# Nanobody mutations at the surface of a single-stranded DNA-binding protein

The target is a single-stranded DNA-binding protein from an Acidimicrobiales bacterium: MNVVVLHGTLSSDAVTRALPSGDRLVQLELTIREAGSPTASVPLAWIGAPARATSWLAGTELVVRGRVQRRFFRVSGTTSSRTEVVVEAAVPARQRARASALVRAASVVLADGSETDALEVR

The starting binder is a nanobody of 121 residues: DVQLQESGGGSVQAGGSLTLSCTASGLTVSTLSMGWYRQAPGKERELIATINRRGGTDYKDSVQGRFIITRDNTGDNTKSTVTLQMNRLKPEDTAVYYCNTVDPRTDTETWGQGTRVTVSS

This is the structural model for those sequences.
């Protein structure tokens, strides 16, 4: 099970990239502030993002569901990595019904996953 | 509502150049990201170039270095013209080219009607 739910504010405008496949990638920088904690910055990657995400501006408040992924790549012969959240769904937080539905969908994923793995030891 | 008008298509010999234009009209269109897509016969529509409100650009690898996207906005922010300069054209660039944007208030995608580019060998 790999599920992340985030609520935060964009620190910069959405960045759109044209992938070699011709698909749209939208990259986002989400700032999360919680009382009593340092500010967290989370890079988001949304492959196949809907067009609405391409115009999101700095200051936009989002609710995001996705997966944590660590990518490995080579830079000048050295292996490097980058940890990011791969977006599955994201909506502006002001759209309260959509935001609530997004969070509920994450809970359903957890419930399904836990019931299946109990059965087969041989 | 955001409206788009495309122009500049046509036929050219391989190695030639064409300039496509897309004018967006509407309230605060200067703040919108805009993109160029193309659809070759029998193929899916593909994103080839984008430009954001600050002039930041990105290109599909197959057009990088040959195509240049630029943007010019009116001072009152009600018109934005995005230009695609296409250099060293190849027969593989033959397609219908579309400009695209999204109205962030409605999340509605807006497409141009398409302009045909034909590159003959």

The site comprises target residues D13 to R24, which run through strands and loops, and a helical patch of A51, R52, T54 and S55, with L57 just beyond. All structures and outcomes here are computational predictions, not assay results. Both chains are numbered sequentially, without an antibody scheme. Each mutant is compared with its parent, the best design up to that point.

## D58S

Binder D58, in CDR2, lies against target R17, forms a salt bridge with it and hydrogen-bonds to the A18 backbone. Placed in the parent, D58S shifts predicted binding very unfavorably. No reliable pose emerges; serine is uncharged and may be too short to reach these partners.

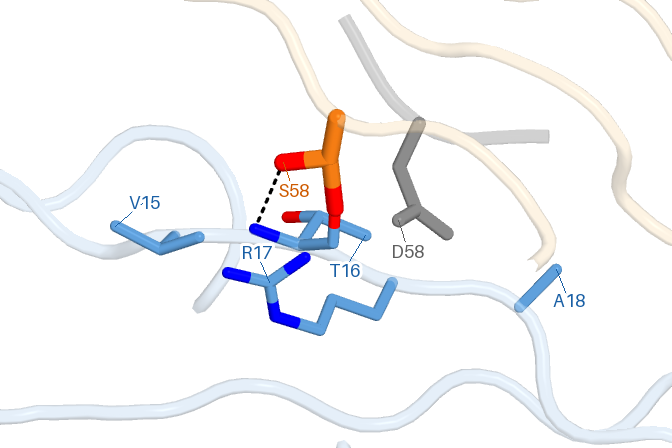
D58S beside target V15 to A18, with the old side chain gray, the new one orange and target residues blue. Only one of the repeated predictions is pictured each time, with dashes for its possible hydrogen bonds; the text counts only contacts that most of the models share.

## V102Y

Binder V102, in CDR3, rests on target A51. For the V102Y variant, predicted affinity declines steeply. Its placement is uncertain, so whether the ring or its hydroxyl is responsible remains open.

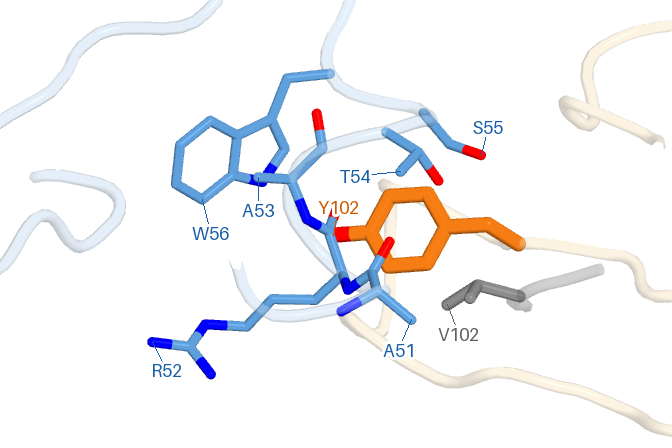
V102Y overlaid on the parent's pose, near target A51 to W56.

## R53Q, D58E and D107G

In CDR2, R53 pairs with target D13 and touches L57, while D58 holds R17 and A18. D107, in CDR3, contacts target R52. Introduce all three mutations and predicted binding falls sharply. The model finds no convincing complex, and the loss of two charges cannot be separated from the lengthening of an acid.

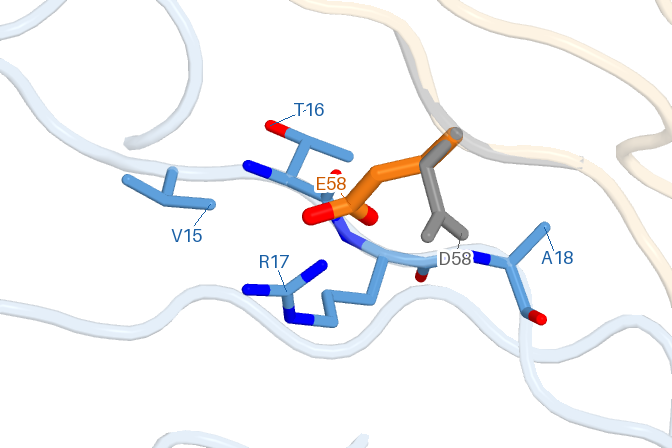
D58E overlaid on the parent's pose, near target V15 to A18.

## R53H

Here binder R53, with its contacts to target D13 and L57, changes alone. The R53H variant is predicted to engage the target far less strongly than the parent. It has no dependable pose, perhaps because histidine, shorter and mostly neutral, cannot replace arginine's reach and charge.

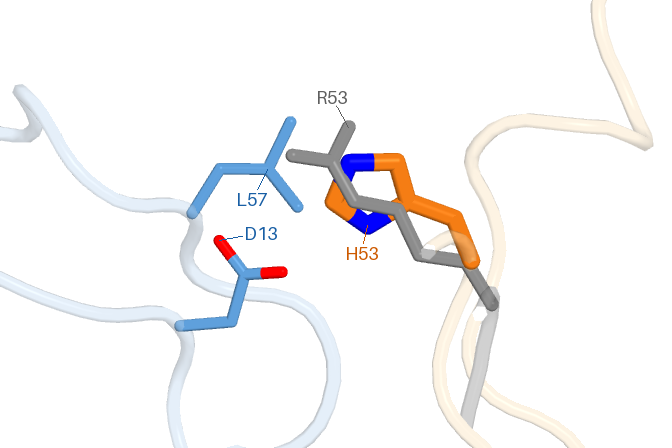
R53H beside target D13 and L57.

## R53S, D58E and D107L

These mutations again replace the binder's partners for target D13 and L57, R17 and A18, and R52, respectively. Together they shift modelled binding strongly for the worse. No geometry is resolved, although losing arginine at 53 plausibly contributes.

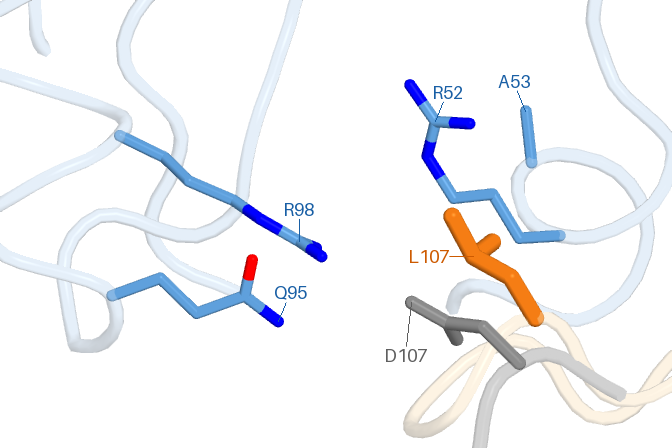
D107L overlaid on the parent's pose, near target R52, A53, Q95 and R98.

## S33P, T50L and R54N

S33, in CDR1, only grazes target T54 and S55. In CDR2, T50 rests on target T16 and R54 forms a salt bridge with D13. For this triple mutant, predicted affinity improves, and it becomes the parent.

P33 now sits against target T54 and S55, and L50 spans T16, R17 and A18, while N54 makes no lasting contact. Binder N52 gains contact with target V15 and T16, including a hydrogen bond to the T16 backbone, and D58 loses its salt bridge. Broader nonpolar packing may outweigh the lost ion pairs, but this comparison credits no single mutation.

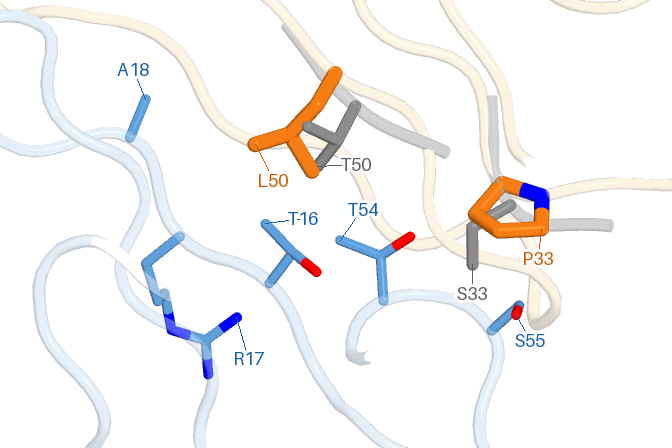
T50L and S33P beside target T16, R17, A18, T54 and S55.

## N54R

Binder N54 has no persistent partner, and this mutation restores the original arginine. Introduce N54R and the result is a large decline in predicted binding. The salt bridge to target D13 returns, but binder N52 no longer lies against V15 and T16. Arginine may draw the loop away from the strand, and the reversal suggests that R54N contributes to the preceding gain.

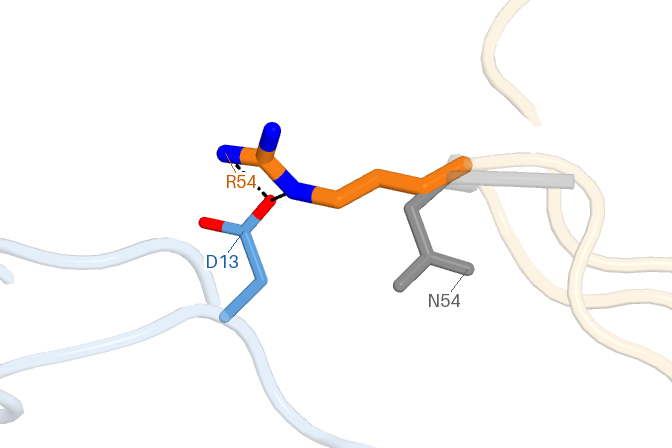
N54R beside target D13.

## D58E, Y59A and D107I

Binder D58 contacts target R17 and the A18 backbone, its neighbor Y59 brushes A18, and D107 touches R52. This variant is expected to engage the target much more weakly than the parent. With no trustworthy pose, the longer acid and the two nonpolar replacements all remain possible causes.

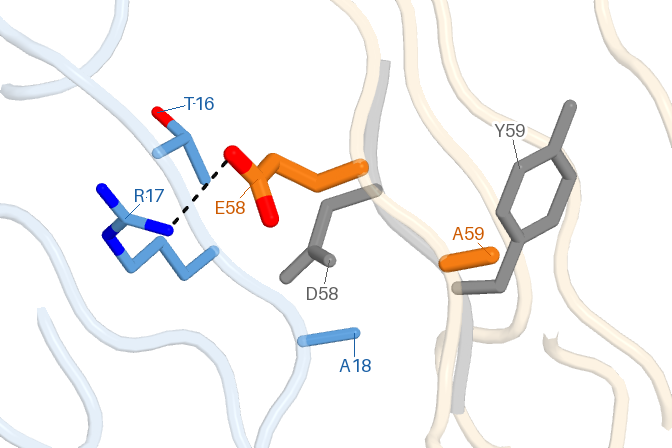
D58E and Y59A beside target T16, R17 and A18.

## L50Y, D107Y and E109F

Binder L50 covers target T16 to A18 and D107 touches R52. In this parent, E109 of CDR3 pairs with target R24 and rests on A51. The three aromatic replacements shift computed binding very unfavorably. The complex is unresolved; crowding and the removal of acids facing arginines are both plausible explanations.

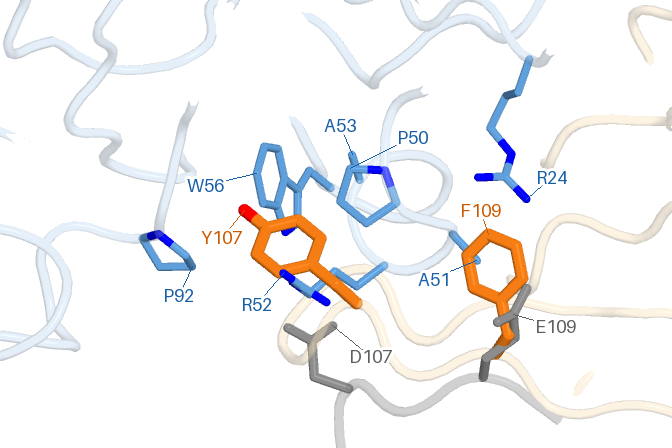
D107Y and E109F overlaid on the parent's pose, near target R24, A51 and R52.

## R53P, Y59F and D107A

Binder R53 now touches only target L57, Y59 skims A18, and D107 meets R52. For this variant, predicted affinity drops greatly. No pose is secure, and although proline could distort CDR2, its effect is not isolated.

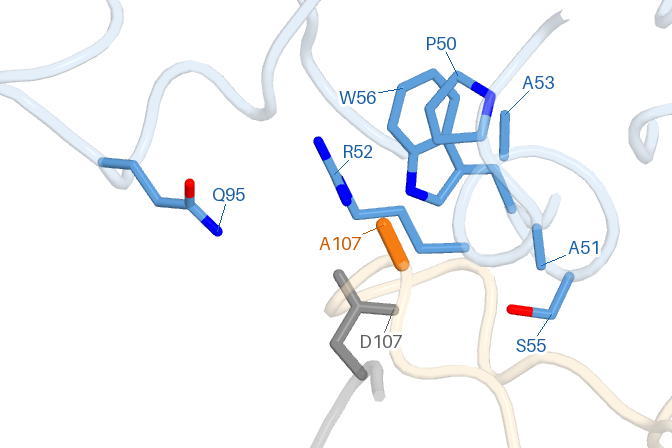
D107A overlaid on the parent's pose, near target A51, R52 and S55.

## N52D, V102S and D107L

Binder N52 lies along target V15 and T16 and bonds to the T16 backbone. V102 touches target A51 and R52, and D107 also touches R52. Introduce these mutations and modelled binding declines steeply. No clear arrangement emerges, though aspartate lacks asparagine's side-chain hydrogen-bond donor and serine offers less nonpolar surface than valine.

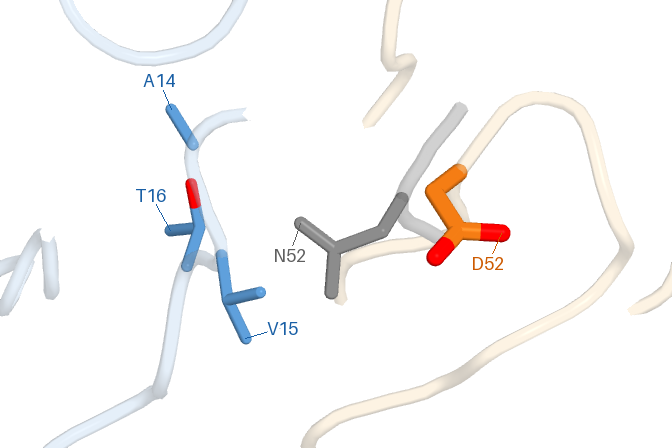
N52D overlaid on the parent's pose, near target A14, V15 and T16.

## E109K

Binder E109 forms a salt bridge with target R24 and contacts A51. The E109K variant is predicted to bind far less strongly than the parent. It cannot be placed reliably, probably because the charge reversal replaces attraction to R24 with repulsion.

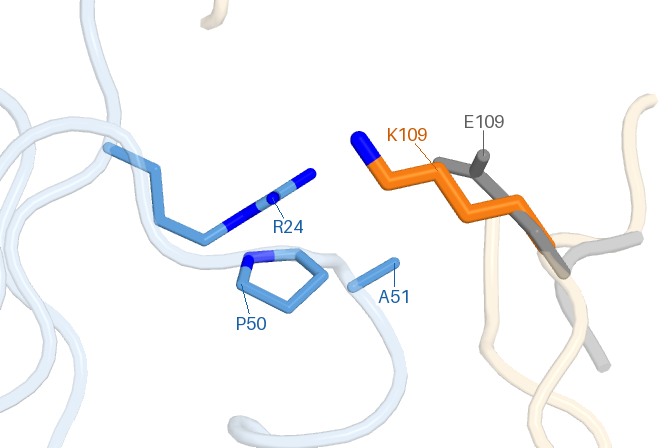
E109K overlaid on the parent's pose, near target R24, P50 and A51.

## L50M, R53H and E109L

Binder L50 spans target T16 to A18, R53 touches L57, and E109 meets R24 and A51. Placed in the parent, these mutations weaken predicted binding greatly. The pose is indeterminate, and since R53H is damaging alone in the starting design, little can be inferred about the other two.

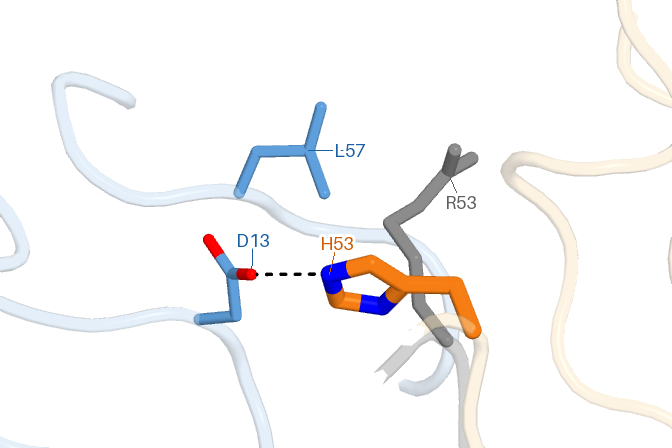
R53H beside target D13 and L57.

## R53F, D58N and N100Y

Binder R53 contacts target L57 and D58 holds R17 and A18, whereas N100, in CDR3, has no regular partner. For this variant, computed affinity falls sharply. No credible pose separates the effect of two lost charges from that of two added rings.

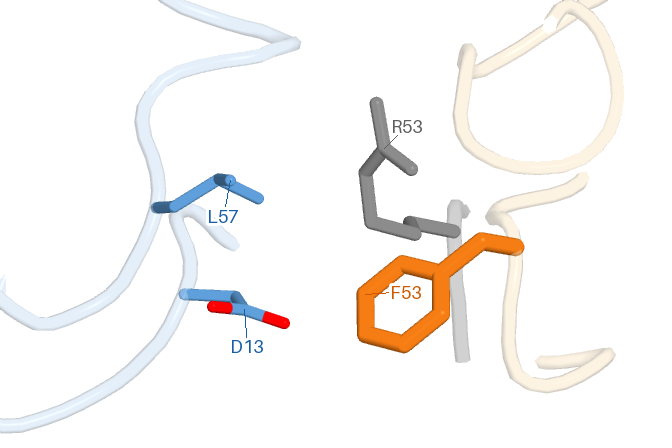
R53F overlaid on the parent's pose, near target D13 and L57.

## D58L

Binder D58 lies against target R17 and hydrogen-bonds to the A18 backbone. Introduce D58L and a large loss of binding is predicted. The model settles on no pose. Leucine is similar in shape but cannot hydrogen-bond through its side chain, suggesting that packing alone is insufficient here.

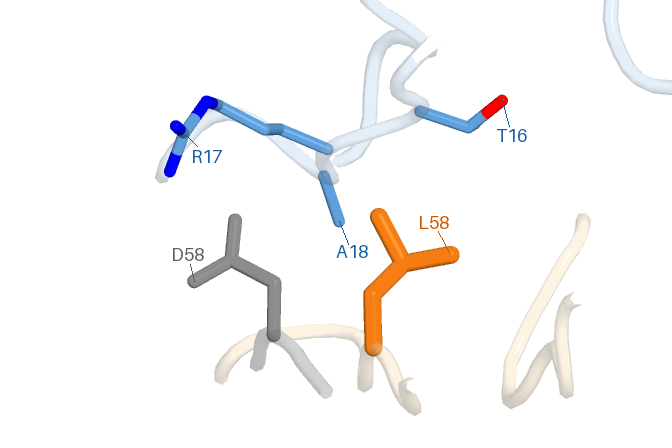
D58L beside target T16, R17 and A18.

## V102F

Binder V102 rests on target A51 and R52. The V102F variant is predicted to engage the target more strongly than the parent, and is carried forward.

The ring keeps both contacts and reaches target S55, which binder P33 relinquishes. Binder D107 exchanges packing on R52 for a salt bridge with it. Phenylalanine probably covers the helix more fully. The contrast with V102Y could reflect tyrosine's hydroxyl, but that mutant also has a different parent.

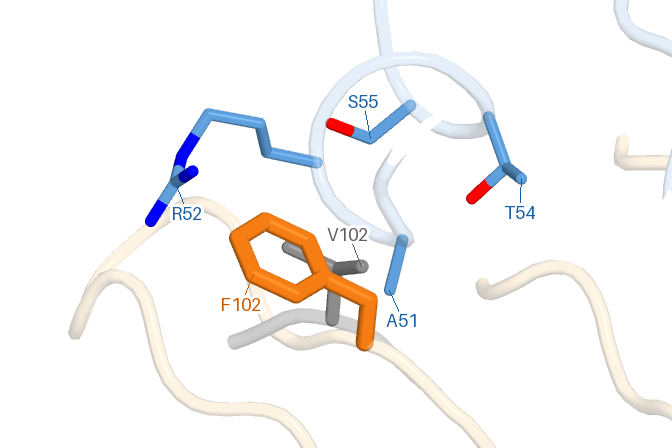
V102F beside target A51, R52, T54 and S55.

## D58H

Binder D58 still touches target R17 and bonds to the A18 backbone. Placed in the parent, D58H shifts predicted binding unfavorably. Histidine lies against R17 and hydrogen-bonds to it, but the A18 bond disappears, as does a contact between binder D61 and target P20. The new bond apparently does not compensate.

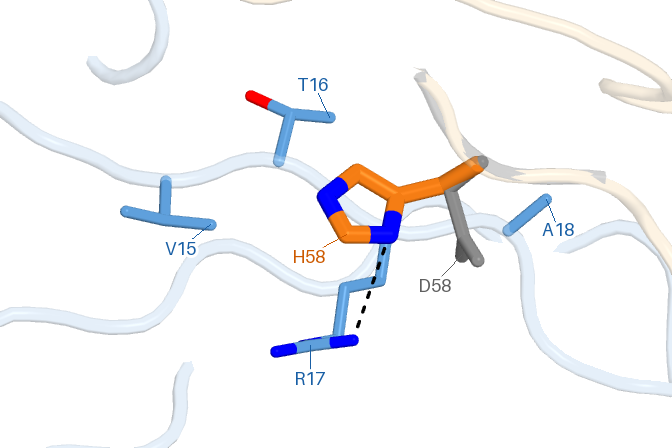
D58H beside target V15 to A18.

## What the target wants from a binder

The best design carries S33P, T50L, R54N and V102F, and is predicted to bind far better than the start, with a confidently modelled interface: DVQLQESGGGSVQAGGSLTLSCTASGLTVSTLPMGWYRQAPGKERELIALINRNGGTDYKDSVQGRFIITRDNTGDNTKSTVTLQMNRLKPEDTAVYYCNTFDPRTDTETWGQGTRVTVSS

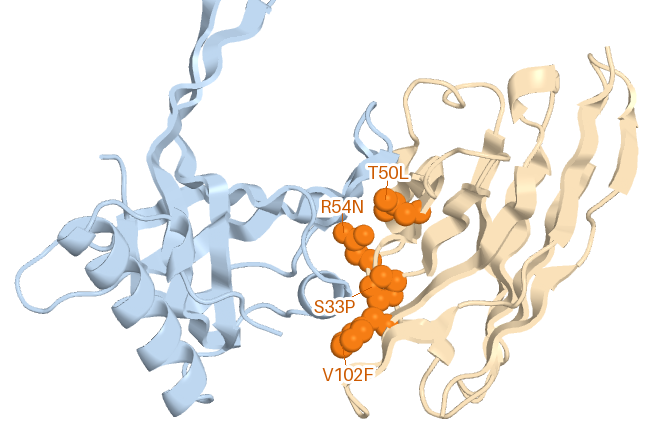
The final complex, with the target pale blue, the binder pale orange and side chains that differ from the start as orange spheres.

Along target V15 to A18, the predictions favor close packing and backbone hydrogen bonds, supplied by binder L50, N52 and D58. Aspartate at 58 outperforms serine, leucine and histidine, seemingly through its bond to A18. On the helix, they favor nonpolar cover, with binder F102 over A51, R52 and S55, flanked by P33 and P104. The benefits of P33 and L50 are not individually established.

Charged binder residues complement the target: R53 pairs with D13 and touches L57, E109 pairs with R24, and D107 with R52, although D107 is never mutated alone. The framework, never varied, also contributes, with Y37 bonding to target R24, L47 to the G22 backbone and K60 to the P20 backbone.

The predictions disfavor replacing binder R53 or D58, placing a positive charge at 109 and, at least in the starting design, tyrosine at 102. They also favor asparagine over arginine at 54, where a salt bridge to target D13 appears to come at the cost of packing along the strand.